Biochemist: The target is a lipocalin-like domain from Olivibacter domesticus: MFETKNIMLKYLQVTALFLVFTSCGKDEIEHQNGYAPSYAELAGKWYTTKIKIGDKFTTNIDSCNLTSYLQFETQGQYADENQCTGLGFIGRFTLDNNIITCTDNRGIVTYKVLHFKDDDAIFYKTNFDGAETEFQIERR

The starting minibinder is: MSEKEEIIESQVKEMVSDLRAQYRYYKDSPDKKKVMKRLLRRIVRRLKKFGLDDETIEYIIERMFEESKDDPDFYFAIRKFGKRLSELQ

The two are predicted to dock like this:
Amino acid sequence: MFETKNIMLKYLQVTALFLVFTSCGKDEIEHQNGYAPSYAELAGKWYTTKIKIGDKFTTNIDSCNLTSYLQFETQGQYADENQCTGLGFIGRFTLDNNIITCTDNRGIVTYKVLHFKDDDAIFYKTNFDGAETEFQIERR
Amino acid sequence: MSEKEEIIESQVKEMVSDLRAQYRYYKDSPDKKKVMKRLLRRIVRRLKKFGLDDETIEYIIERMFEESKDDPDFYFAIRKFGKRLSELQ
């Protein structure tokens, strides 16, 4: 009788450990709040591959846009290079959960990370003037 | 509106936003007209370099000026350099 209570307590402890493990797993990509990358995970040059039009992503993107990039550095440096205009903007960024906040001489641009796996991501951009664009992006 | 036109519209909005930011940055500079004129002509050269045909570039230019009309000070400042592909080469 008394050993039954101890067995239940041990079982509950093992169950709680399993729940903690599963809750911390990156393999369970949860869409509730997107994905919160680290500075190391985000670092690199990211190129737009698709733009969302209505409810669908499309690949019909001009070549100057396909060679444009966002660059993030581990120390918080940021670059936004537009090959169609030849304009580049350099500044700094911070991470807060799944939101990347970039600041340059235009003002503040935010990227919400909706999906992130290896070298592929989906960003929801809010530009400095409030314009919103969702796009697929690839690190190269 | 076709899918191509919707993609161009999205890209034009970002291009105009960046151009307006440059205009505001140089607004009190004696060089603002020179900078803006050079930037508009550079955009046309780059679109050609990346293989866009004249019809598509002309449409982009048209959409850029239509998008700019919400800011009359900016719009009138840039339209004096030309609104047609033939004028921005």

Structural biologist: All the structures and binding effects we discuss are predictions, and none has been measured.

Biochemist: What happens with E3D and F50W together in the binder?

Structural biologist: The pair is predicted to be very harmful compared with the reference, our best design so far, here the starting one. E3, in helix 1, hydrogen-bonds to target T58, while F50, in helix 2, rests against target S63, C64 and Q83. The candidate cannot be placed reliably on the target. Aspartate may be too short or tryptophan too bulky, but their effects can't be separated.

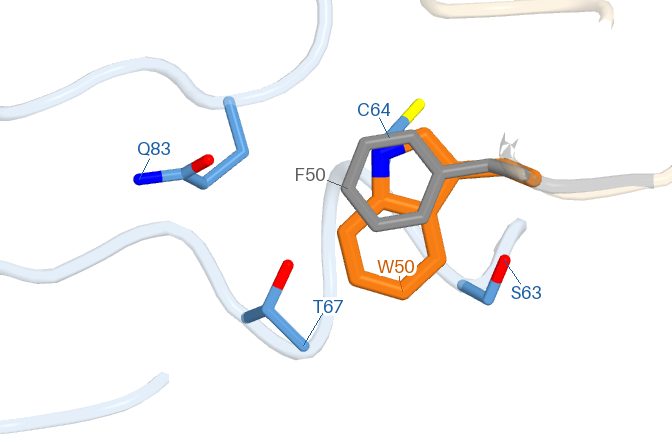
F50W, overlaid on the earlier pose, near target S63, C64, T67 and Q83, with the old side chain gray, the new one orange and target residues blue. These views use one predicted model apiece and draw its polar contacts as dashes; some don't hold up in repeat predictions, and the text doesn't count them.

Biochemist: How about I43A, in helix 2?

Structural biologist: It is predicted to weaken binding greatly. I43 lies against target T85, and with alanine no dependable binding arrangement emerges. The larger hydrophobic side chain probably covers that threonine, and may also support the binder's fold.

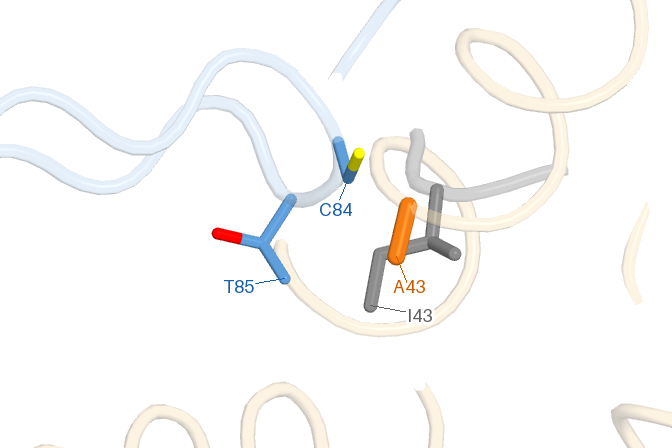
I43A beside target C84 and T85.

Biochemist: And S2T with R46Q?

Structural biologist: That combination is predicted to be harmless, with no gain, so the reference stays. Neither residue at binder position 2 holds a steady target contact. R46, in helix 2, lies along target Q83 through G86, hydrogen-bonding to both the side chain and backbone of Q83. Glutamine keeps the backbone bond and the packing on C84 and G86. New contacts, binder Q22 with target F89 and binder R42 with target G86, may offset what it loses.

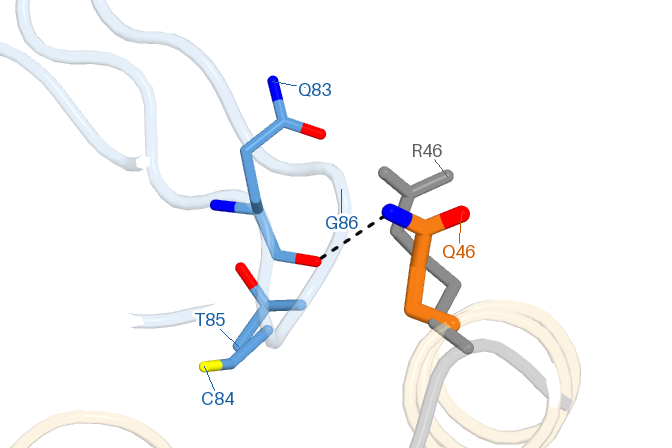
R46Q along target Q83, C84, T85 and G86.

Biochemist: What does L52Y do, in the loop after helix 2?

Structural biologist: The modelled interaction is essentially unchanged. Leucine touches target D62, and the larger tyrosine reaches C64 as well. There seems to be room for a ring, but the extra contact brings no clear benefit here, and the swap isn't kept.

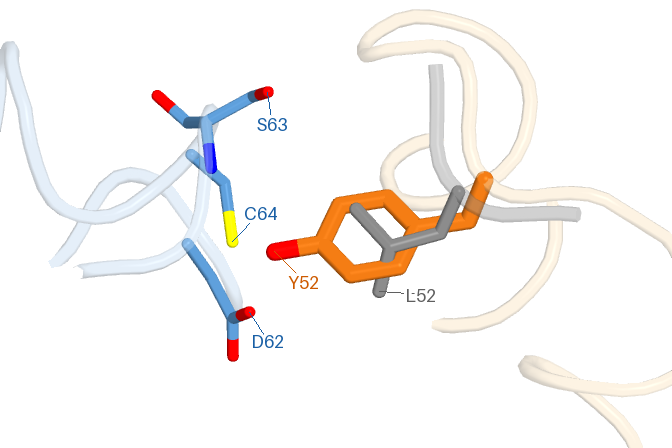
L52Y next to target D62, S63 and C64.

Biochemist: What about E14N, in helix 1?

Structural biologist: Expect it to hurt: the modelled interaction gets weaker. E14 forms a salt bridge with target K125, whereas the shorter, neutral asparagine hydrogen-bonds to target T133. That bond apparently doesn't replace the pairing of opposite charges.

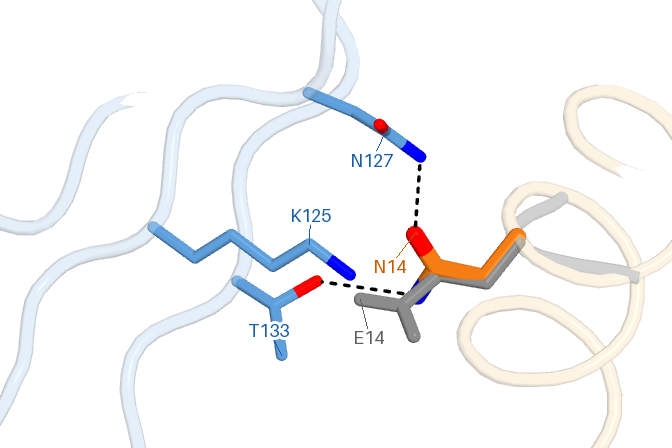
E14N with target K125, N127 and T133, the old binder overlaid on the new pose.

Biochemist: Suppose the swap is R46Y?

Structural biologist: It is predicted to be severely harmful, and the candidate has no convincing position on the target. Arginine and glutamine are both flexible, and both can hydrogen-bond to the backbone of target Q83. A rigid ring may be unable to follow that stretch in the same way.

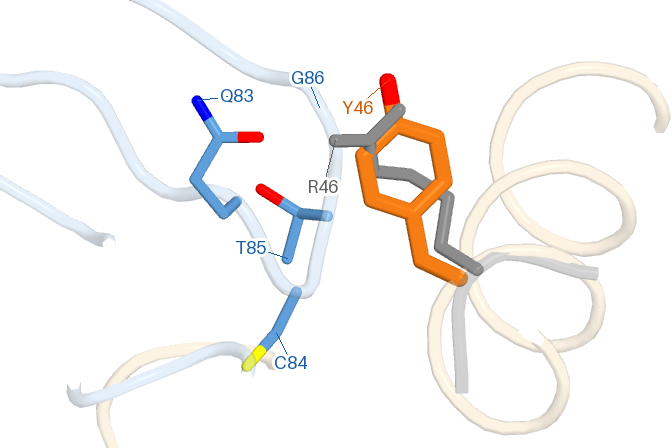
R46Y, overlaid on the earlier pose, beside target Q83, C84, T85 and G86.

Biochemist: How does Q11Y fare together with I43L?

Structural biologist: The modelled interaction gets much weaker. In the reference, Q11 in helix 1 hydrogen-bonds to target N65 and I43 meets target T85, but this candidate's placement is too uncertain to read contacts from. Tyrosine could crowd the interface, or leucine's different branching could fit poorly. Either swap might be responsible.

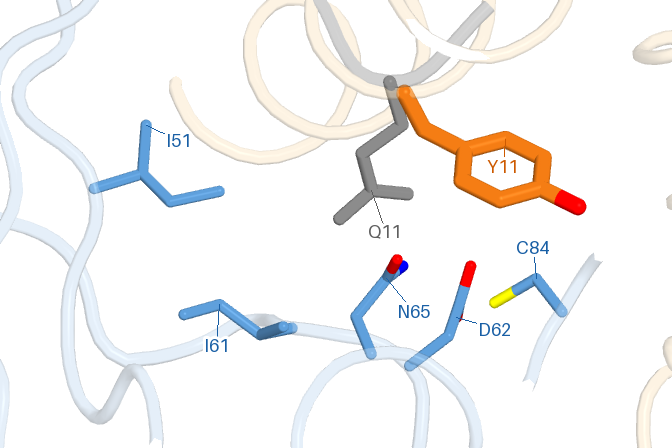
Q11Y, overlaid on the earlier pose, among target I51, I61, D62, N65 and C84.

Biochemist: What is the effect of E6K, early in helix 1?

Structural biologist: This one is predicted to weaken binding. Glutamate and lysine both lean on target I53, so the contacts don't explain it. The reversed charge may matter, although that is only an inference.

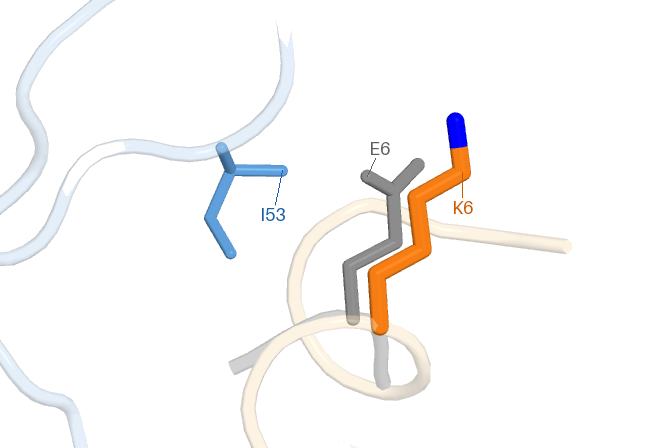
E6K against target I53.

Biochemist: And D18F, further along that helix?

Structural biologist: It is expected to hurt a great deal. D18 sits against target F89 and makes a salt bridge with target R106. With phenylalanine, no trustworthy complex emerges. A ring might seem a natural neighbor for F89, but it adds bulk and removes the negative charge that R106 probably needs.

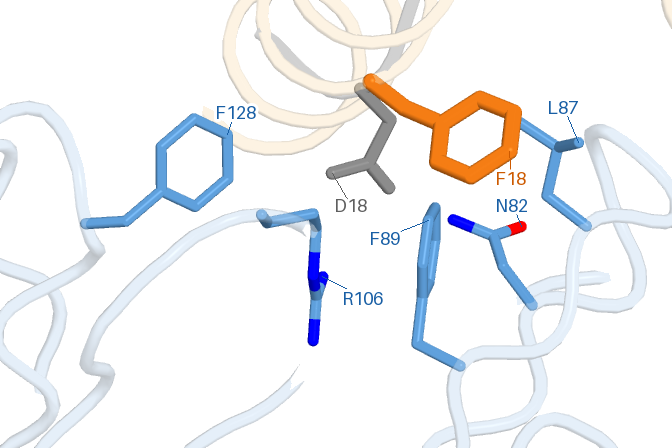
D18F, overlaid on the earlier pose, among target N82, L87, F89, R106 and F128.

Biochemist: What comes of Q11M with L52Y?

Structural biologist: Together they are predicted to strengthen binding, and this candidate becomes the reference. Methionine gives up the hydrogen bond to target N65 and settles against target D62 and C84. Y52 again touches target D62 and C64, while binder I7 loses contact with target I53. Since L52Y alone made little difference, the flexible, nonpolar methionine is the likelier source of the gain, though the swaps may cooperate.

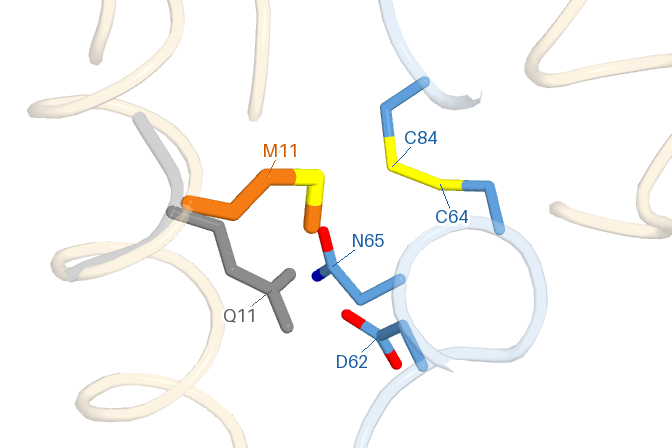
Q11M near target D62, C64, N65 and C84, the old binder overlaid on the new pose.

Biochemist: What about D18M with R24E, both in helix 1?

Structural biologist: The pair is predicted to weaken binding drastically. In the reference, both residues engage target R106, D18 through its salt bridge and R24 through a hydrogen bond to the backbone. The candidate has no reliable bound arrangement. Losing the aspartate's charge would fit the D18F result, but R24E could contribute too.

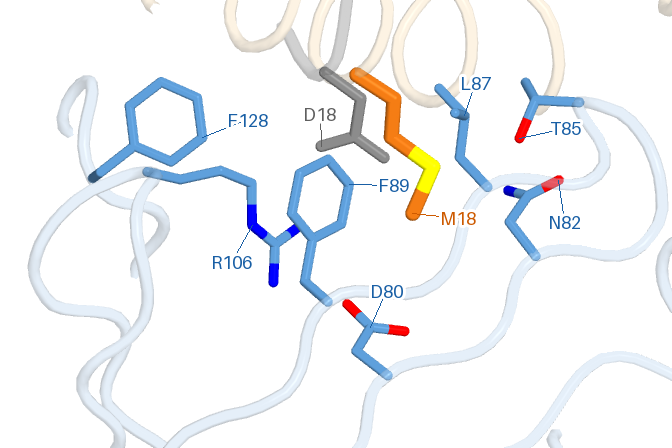
D18M among target D80, N82, T85, L87, F89, R106 and F128.

Biochemist: How does Q22Y, also in helix 1, turn out?

Structural biologist: The modelled interaction gets far weaker. Tyrosine touches target L87 just as glutamine does. Elsewhere, binder I7 gains contact with target I51 and I53, and binder R20 loses a salt bridge to target D129. The ring may nudge the helix, but these changes don't clearly account for so large an effect.

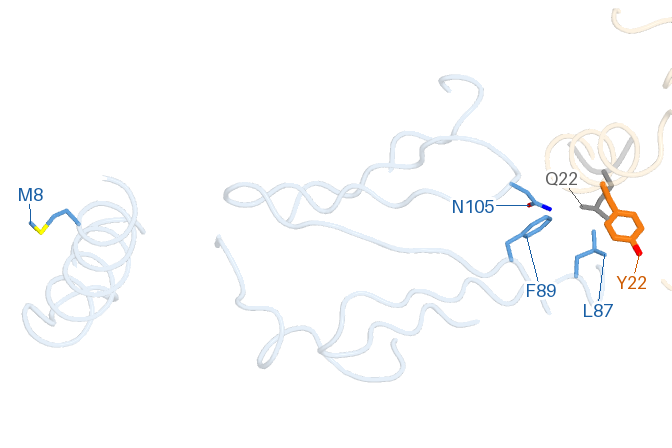
Q22Y with target M8, L87, F89 and N105.

Biochemist: And I43Y combined with F50D?

Structural biologist: That is expected to hurt badly, and the candidate can't be positioned with any certainty. It puts a large ring where isoleucine meets target T85, and a small charged group where phenylalanine covers target S63, C64 and Q83. Crowding and lost hydrophobic packing are both plausible, so neither swap can be singled out.

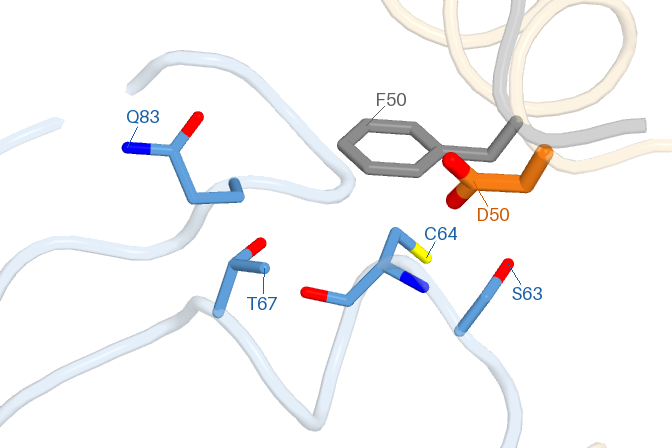
F50D, overlaid on the earlier pose, near target S63, C64, T67 and Q83.

Biochemist: What does L19V do, in helix 1?

Structural biologist: It is predicted to be harmless but no help, and isn't carried forward. Neither leucine nor valine makes lasting contact with the target, which probably explains why the smaller side chain is tolerated.

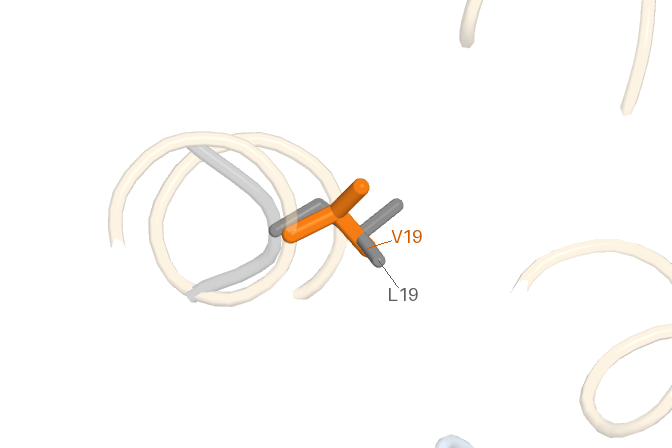
L19V, with no target residue close enough to be drawn.

Biochemist: And R20K, next door?

Structural biologist: This swap is predicted to be helpful, and the candidate becomes the reference. R20 forms a salt bridge with target D129, whereas lysine has no steady partner on the target. Binder E3 also loses its hydrogen bond to target T58, and binder I7 comes away from target T58 and N60. Those losses leave the gain unexplained, though they suggest this salt bridge is dispensable.

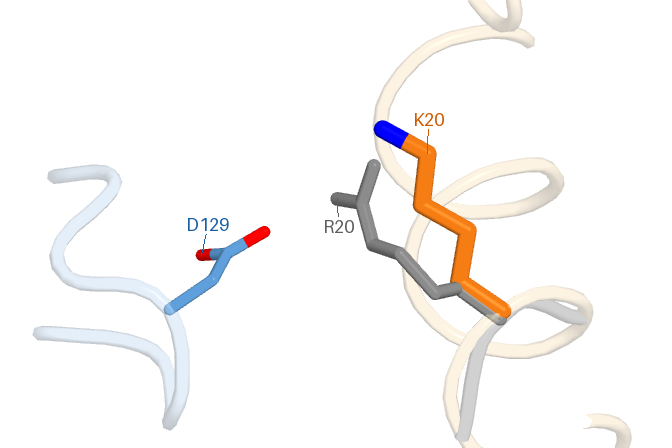
R20K near target D129.

Biochemist: What happens with A21G and F50H?

Structural biologist: They are predicted to be very harmful together. A21, in helix 1, nestles against target R106 and F128, while glycine only grazes them and N105. Histidine keeps the packing on target C64 and hydrogen-bonds to the Q83 backbone, but no longer rests on S63 or Q83. Binder S17 and Q22 lose their packing on target F128 and L87, respectively, despite added contacts from binder I7 and E14. Glycine may loosen the helix, and histidine is more polar than phenylalanine, so either could be at fault.

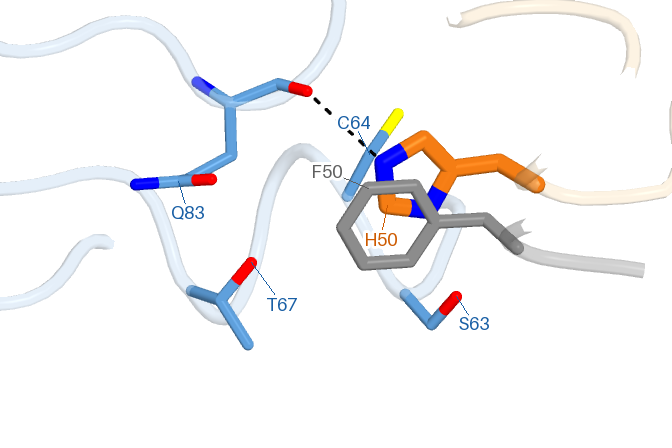
F50H beside target S63, C64, T67 and Q83.

Biochemist: Which design comes out best overall?

Structural biologist: The one carrying Q11M, R20K and L52Y. It is predicted to bind much more strongly than the start, and its interface is modelled with confidence: MSEKEEIIESMVKEMVSDLKAQYRYYKDSPDKKKVMKRLLRRIVRRLKKFGYDDETIEYIIERMFEESKDDPDFYFAIRKFGKRLSELQ

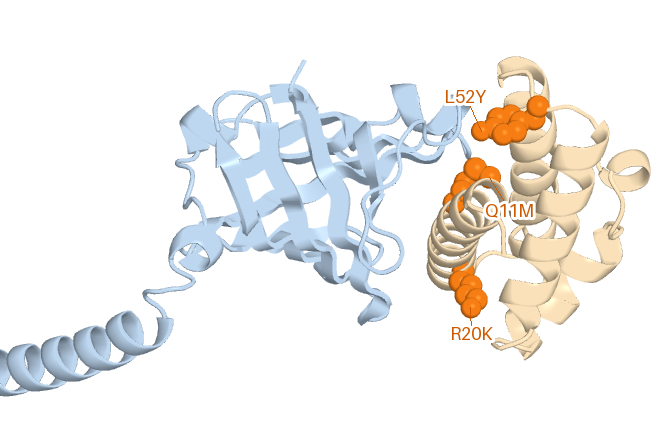
The whole final complex, with the target pale blue, the binder pale orange and the side chains that differ from the start as orange spheres.

Biochemist: So what does this target want from a binder?

Structural biologist: On helix 1, the predictions favor acidic residues at 14 and 18, paired with target K125 and R106. They also favor methionine at 11 against target C84, at least alongside Y52 on target D62 and C64. Glutamate is preferred to lysine at 6, and lysine to arginine at 20, for unclear reasons.

On helix 2, they favor isoleucine at 43 over target T85, and a flexible hydrogen-bond donor, arginine or glutamine, at 46 for the target's Q83 backbone. F50, on target S63, C64 and Q83, and A21, on target R106 and F128, look worth keeping, though both were changed only in paired swaps.

The predictions argue against aromatic rings at binder positions 18, 22 and 46, shrinking 43 to alanine, and removing the negative charge at 14 or 18.